User: What surface does this minibinder cover on its target, an HPt domain-containing protein from unclassified Bacteroidota?

Target: MIQRDYLMRQVQSLIQALQEVLDLHRQGQADAALHAVHRALGTLDENAPGALRERPLREVLAFCQRGEAFQPELATAVADLLKVEGDVLAGQDRGAEARKSYARALLLRRRATAEGAPRSLDAAEETATLEARLSGDALARIKRVAEEAA

Starting binder: ESFNEIIRKFEEEFRRRAEEKRKEGGLTEKKAKEIYEELMEKYSPSNEVAYYFQRYFYKFLYKNAKYLNQ

Advisor: It covers a mostly helical face. The target offers a nonpolar patch at M8, V11 and I15, an acidic cluster at D80, D122 and E126, and a loop from G116 to S120. The binder's first helix lies along that loop, and its third spans the patch and the cluster. Nothing here is measured in a lab: the structures and the effect of each mutation are computed predictions.

User: Each binder mutation goes onto the incumbent, the best design so far. Does the L61D variant bind more tightly than the starting design?

Advisor: No, it is predicted to bind far less tightly. L61, in the binder's third helix, only grazes target R26, and the variant cannot be placed reliably on the target. Losing so faint a contact explains little. Perhaps the leucine supports the binder's own fold, which a charged residue that suits helices poorly could disturb.

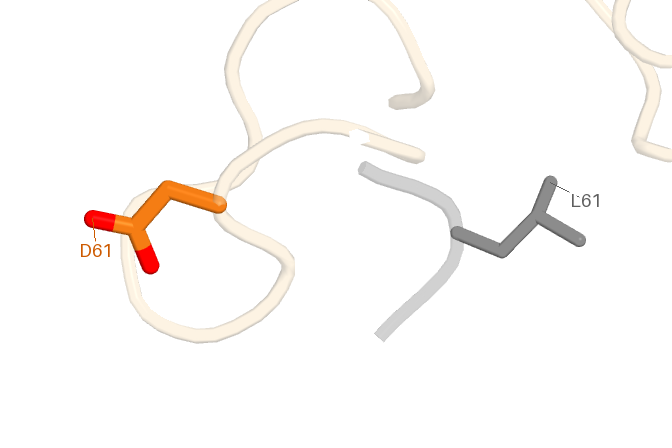
L61D laid onto the earlier design's pose, with the old side chain gray and the new one orange; target residues, blue in these close-ups, are too distant to appear. Only one of the repeated predictions is pictured each time, with dashes for its possible hydrogen bonds; the text goes by what most predictions agree on, which may be fewer bonds.

User: Does K59Q sacrifice binding strength?

Advisor: No, predicted strength is preserved, and the incumbent stays. Binder K59, in the third helix, forms salt bridges with target D80, D122 and E126, whereas glutamine just brushes L18, D80 and E126. The loss may be offset because the charge near target R109 disappears and binder R15 picks up a bridge to D122.

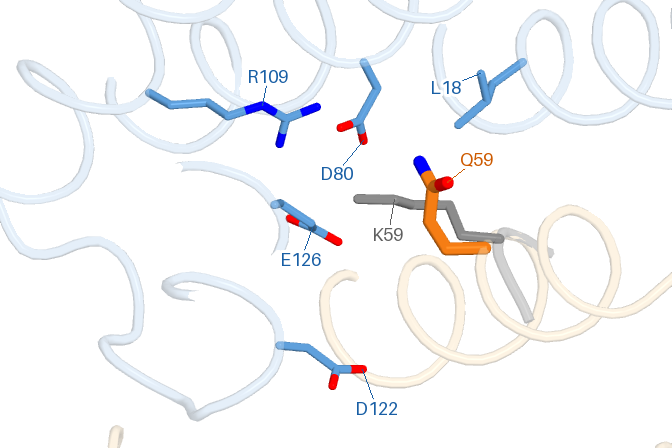
K59Q with target L18, D80, R109, D122 and E126.

User: Is F3L an upgrade?

Advisor: No, it's a sideways move in predicted binding, so it is not kept. F3, near the start of the binder's first helix, rests against target P118, and leucine does the same. A proline ring offers a nonpolar surface that apparently doesn't require an aromatic partner.

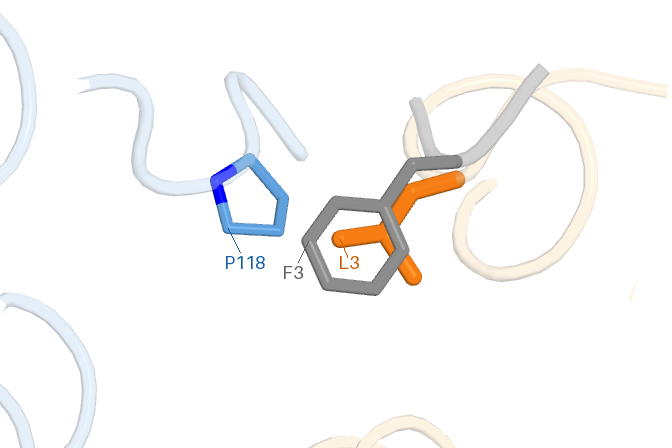
F3L beside target P118.

User: With Y58I, would you call the result a stronger or weaker binder?

Advisor: Stronger, by prediction, and it becomes the incumbent. Binder Y58, in the third helix, lies against target I15 and Q19 and hydrogen-bonds to Q19. Isoleucine gives up that bond but still touches both residues. Elsewhere, binder Y51 gains contact with target T76 and binder R55 bridges to target E126, though a few other polar contacts lapse. A more compact nonpolar side chain may let the helix settle better.

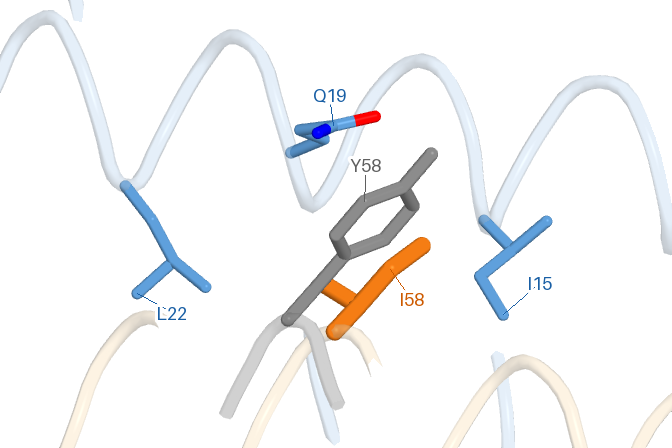
Y58I with target I15, Q19 and L22.

User: Does N47E make the binder stickier?

Advisor: No, it is expected to be about equally sticky, and the incumbent stands. N47, early in the binder's third helix, has only glancing contact with target D5 and M8. Glutamate reaches far enough to pack against M8, but it also brings a negative charge near D5. The two effects plausibly cancel.

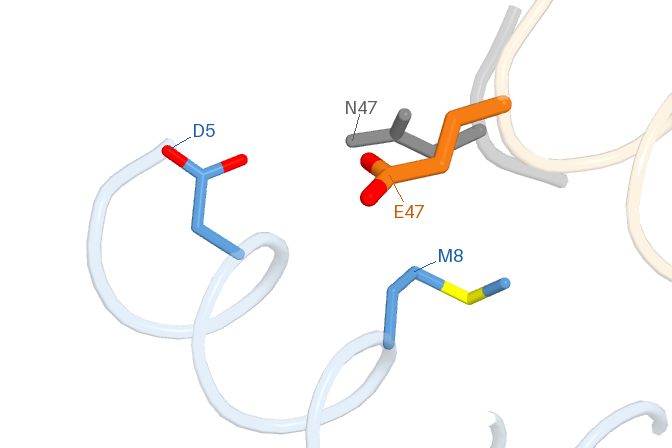
N47E with target D5 and M8.

User: Briefly: E11K and binding?

Advisor: It severely impairs predicted binding and is dropped. Binder E11, in the first helix, hydrogen-bonds to target S120 and sits near the like charge of D122. Lysine keeps a bond to S120 and forms a salt bridge with D122, so the contacts look better and don't explain the result. An apparent charge clash is not always worth reversing.

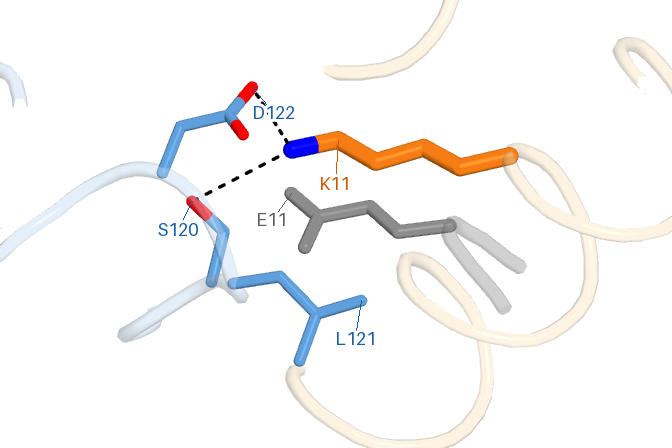
E11K with target S120, L121 and D122.

User: Does the I58N variant bind more tightly than the incumbent?

Advisor: No, far less tightly in the prediction, so isoleucine stays. Binder I58 packs against target I15 and Q19, while asparagine leaves the complex without a dependable pose. Tyrosine and isoleucine both supply a substantial nonpolar surface here, which suggests that a short polar side chain cannot cover I15 adequately.

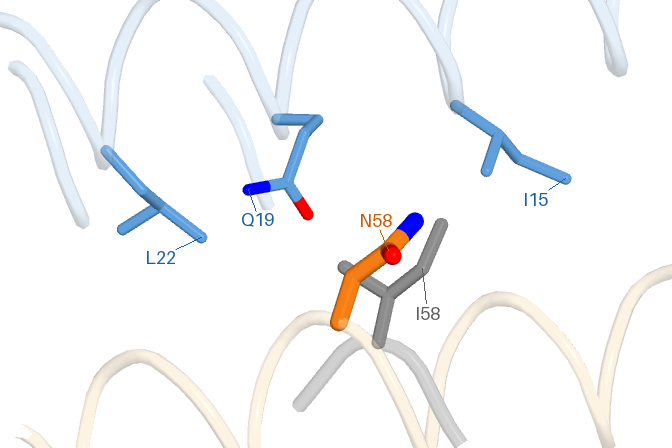
I58N with target I15, Q19 and L22.

User: Does Y52F cost any binding strength?

Advisor: Yes, a great deal of predicted strength, and tyrosine is retained. In the binder's third helix, either ring at position 52 touches target E73 and P118. With phenylalanine, however, neighboring Y51 loses its contacts with target E73, T76 and the A77 backbone, and new contacts from binder K59 and K63 apparently don't compensate. The hydroxyl may help seat this stretch of helix, although its role isn't evident from the incumbent's contacts.

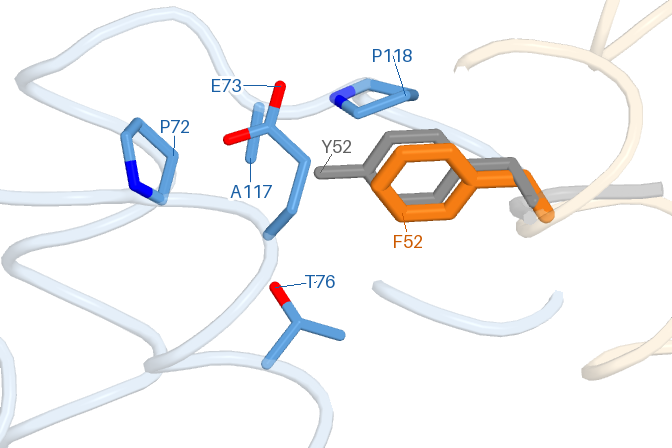
Y52F with target P72, E73, T76, A117 and P118.

User: Is P45S an upgrade over the incumbent?

Advisor: Yes, it's a predicted upgrade and is carried forward alongside Y58I. Position 45 lies in the binder loop before the third helix, and neither proline nor serine makes lasting contact with the target. Nearby, though, binder E48 now packs against target M8, and binder Y52 hydrogen-bonds to target E73. Releasing proline's backbone constraint may let the start of the helix fit more closely.

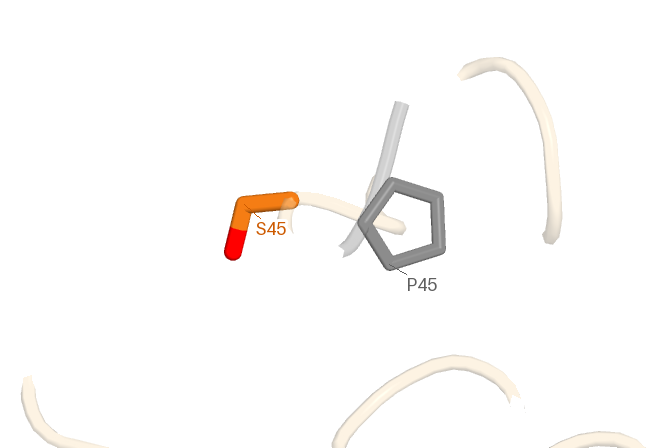
P45S, with no target residue near enough to be drawn.

User: Would M40E give a stronger or weaker binder?

Advisor: Weaker, according to the prediction, so it is set aside. Position 40 is in the binder's second helix, and neither side chain engages the target steadily. Binder R8 loses contact with target S120, and binder E11 trades its S120 hydrogen bond for one to the target's L121 backbone. Those shifts offer no clear explanation; methionine may help the binder's helices pack together.

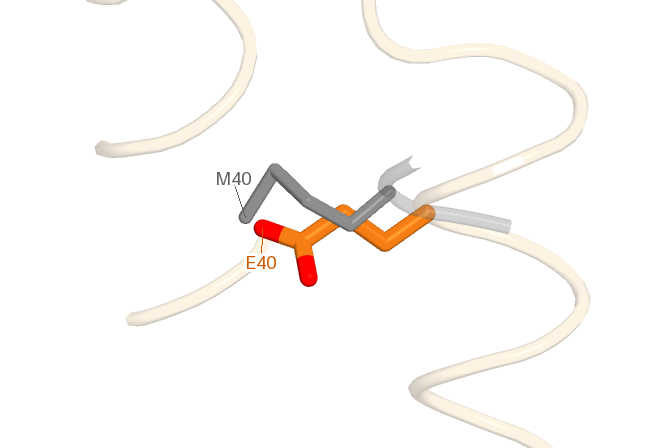
M40E, with no target residue within drawing range.

User: Is the binder any stickier with E11A?

Advisor: No, it is modelled as less sticky, and glutamate stays. Alanine removes the like charge near target D122, but it loses the hydrogen bond to S120 and hardly reaches L121. Binder Y52 also loses its bond to target E73. Together with the lysine result, this suggests that glutamate contributes more than its closeness to D122 costs.

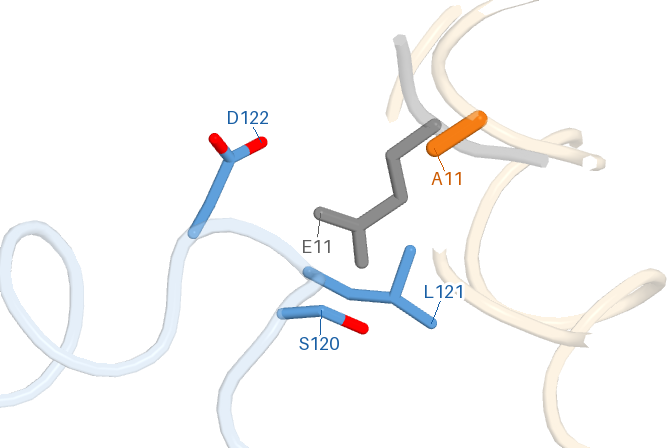
E11A with target S120, L121 and D122.

User: In short, what does F3P do to binding?

Advisor: It sharply impairs predicted binding and is discarded. Binder F3 covers target P118, as leucine can, but proline makes no stable target contact. Binder N4 comes against P118 instead, apparently without making up the loss. Proline probably lacks the reach, and its rigid backbone may also reshape the start of the first helix.

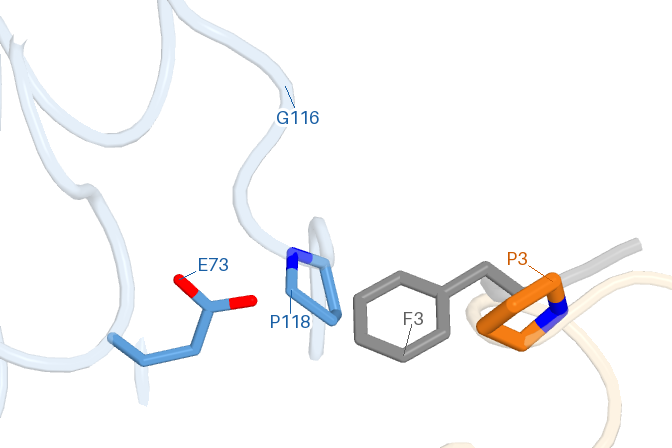
F3P with target E73, G116 and P118.

User: Does E11R bind the target more tightly than the incumbent does?

Advisor: No, its computed binding is much weaker, so the incumbent holds. Arginine leans on target S120 without glutamate's hydrogen bond, while binder N4 and R8 lose their contacts with the target loop. Both positive replacements bring large losses, and alanine a plain one. One possible reason is that target L121 and D122 begin a helix, where exposed backbone NH groups favor a carboxylate; glutamate bonds to that backbone in the starting design.

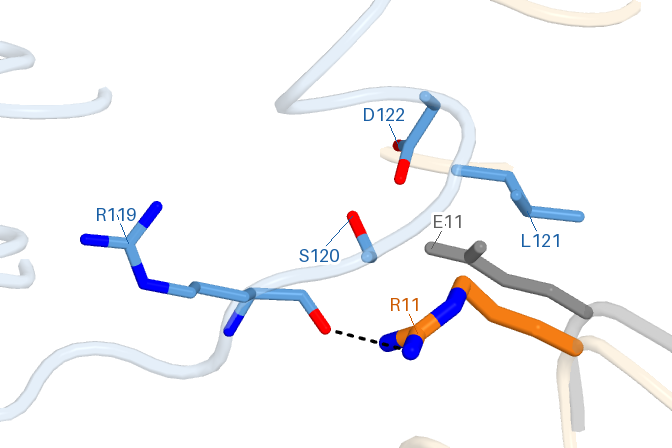
E11R with target R119, S120, L121 and D122.

User: Does N4E sacrifice any strength?

Advisor: No, predicted strength holds level, and the mutation is not adopted. Binder N4, in the first helix, hydrogen-bonds to the backbone of target R119. Glutamate keeps that bond, packs against P118 and R119, and adds a salt bridge to R119. Meanwhile, binder R8 loses touch with target S120, and binder E11 rearranges. The new bridge may be worth little because water competes for charged groups.

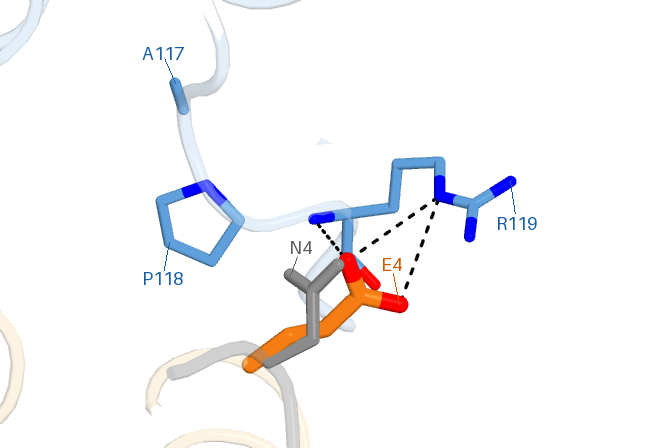
N4E with target A117, P118 and R119.

User: Would I7V be an upgrade?

Advisor: No, the prediction makes it a sideways move, and isoleucine remains. Binder I7 sits one helical turn from F3 and shares the contact with target P118. Valine is one carbon smaller but still reaches the proline, so that carbon seems dispensable.

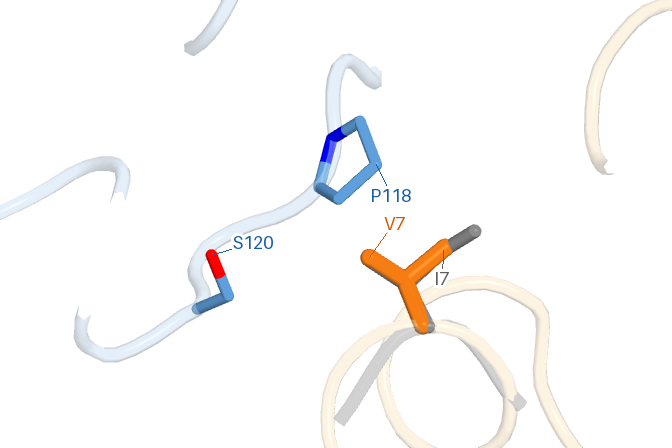
I7V with target P118 and S120.

User: Stronger or weaker with E48Q?

Advisor: Neither; predicted binding is comparable, and the incumbent is unchanged. Binder E48, early in the third helix, touches target R4, M8 and E73 and forms a salt bridge with R4. Glutamine gives up R4 and M8 but hydrogen-bonds to E73, which its amide can do as a donor. With opposite target charges on either side, this looks like an even exchange of partners.

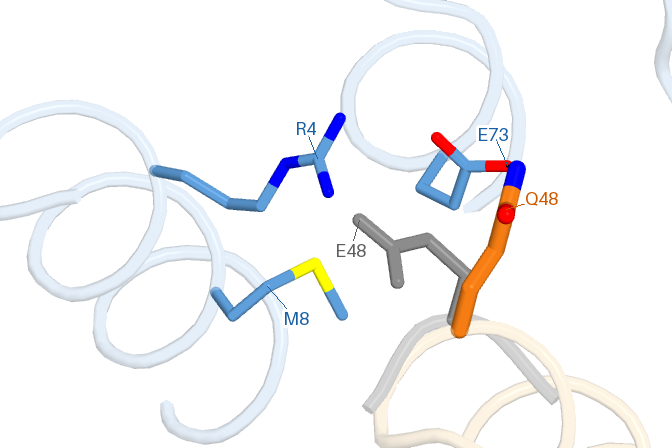
E48Q with target R4, M8 and E73.

User: Does R55K make the binder stickier?

Advisor: No, it is predicted to be less sticky, so arginine is kept. Binder R55, in the middle of the third helix, packs against target T76 and D80 and bridges to both D80 and E126. Lysine keeps the D80 bridge, hydrogen-bonds to T76 and touches target I15 and A77, but loses E126. Both lie near target R109. Arginine's broad guanidinium group probably spans two acids better than lysine's single amino group.

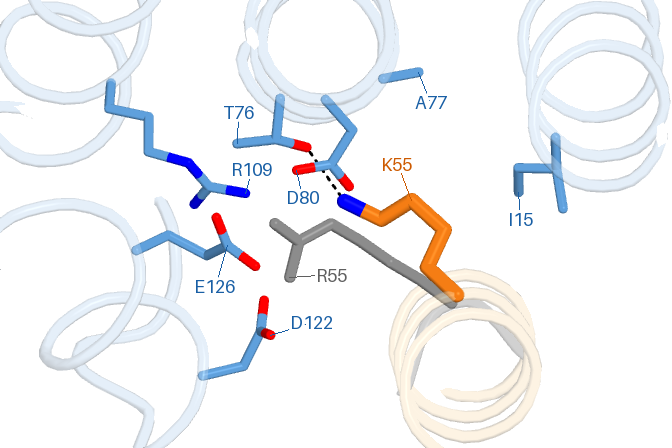
R55K with target I15, T76, A77, D80, R109, D122 and E126.

User: Which design comes out best overall?

Advisor: The one carrying P45S+Y58I. Its predicted binding is far better than the starting design's, and its interface is modelled with confidence.

Final binder: ESFNEIIRKFEEEFRRRAEEKRKEGGLTEKKAKEIYEELMEKYSSSNEVAYYFQRYFIKFLYKNAKYLNQ

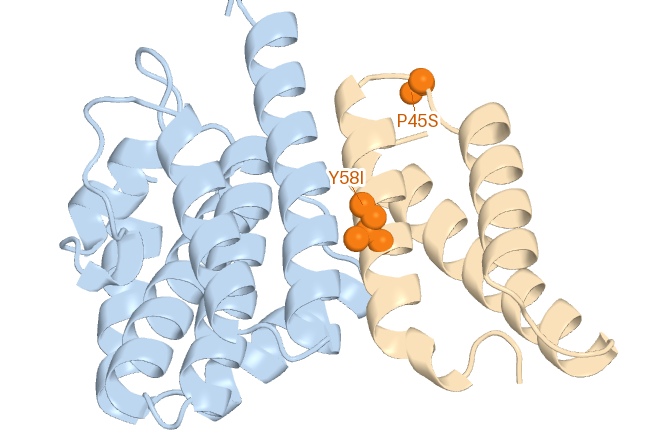
The whole final complex, with the target pale blue, the binder pale orange and the side chains that differ from the start as orange spheres.

User: What does this target want from a binder?

Advisor: The predictions favor a third helix that combines nonpolar packing with well-placed polar groups. At binder position 58, isoleucine suits target I15 and Q19 better than tyrosine, and far better than asparagine. Position 52 needs its tyrosine hydroxyl near target E73, and position 55 prefers arginine, reaching target D80 and E126. Binder Y51 sits centrally against target V11, I15 and T76, though it is never varied.

Along the target loop, they favor nonpolar side chains at binder positions 3 and 7 to cover P118, with some freedom in size, and glutamate at 11 beside target S120. Serine is preferred to proline in the binder's own loop at 45. Positions 4, 47, 48 and 59 each tolerate the polar replacement tried, so adding or removing a salt bridge need not change predicted affinity.

They argue against proline at binder position 3, alanine and especially positive charge at 11, and acids in place of M40 or L61, even though those two have little or no contact with the target.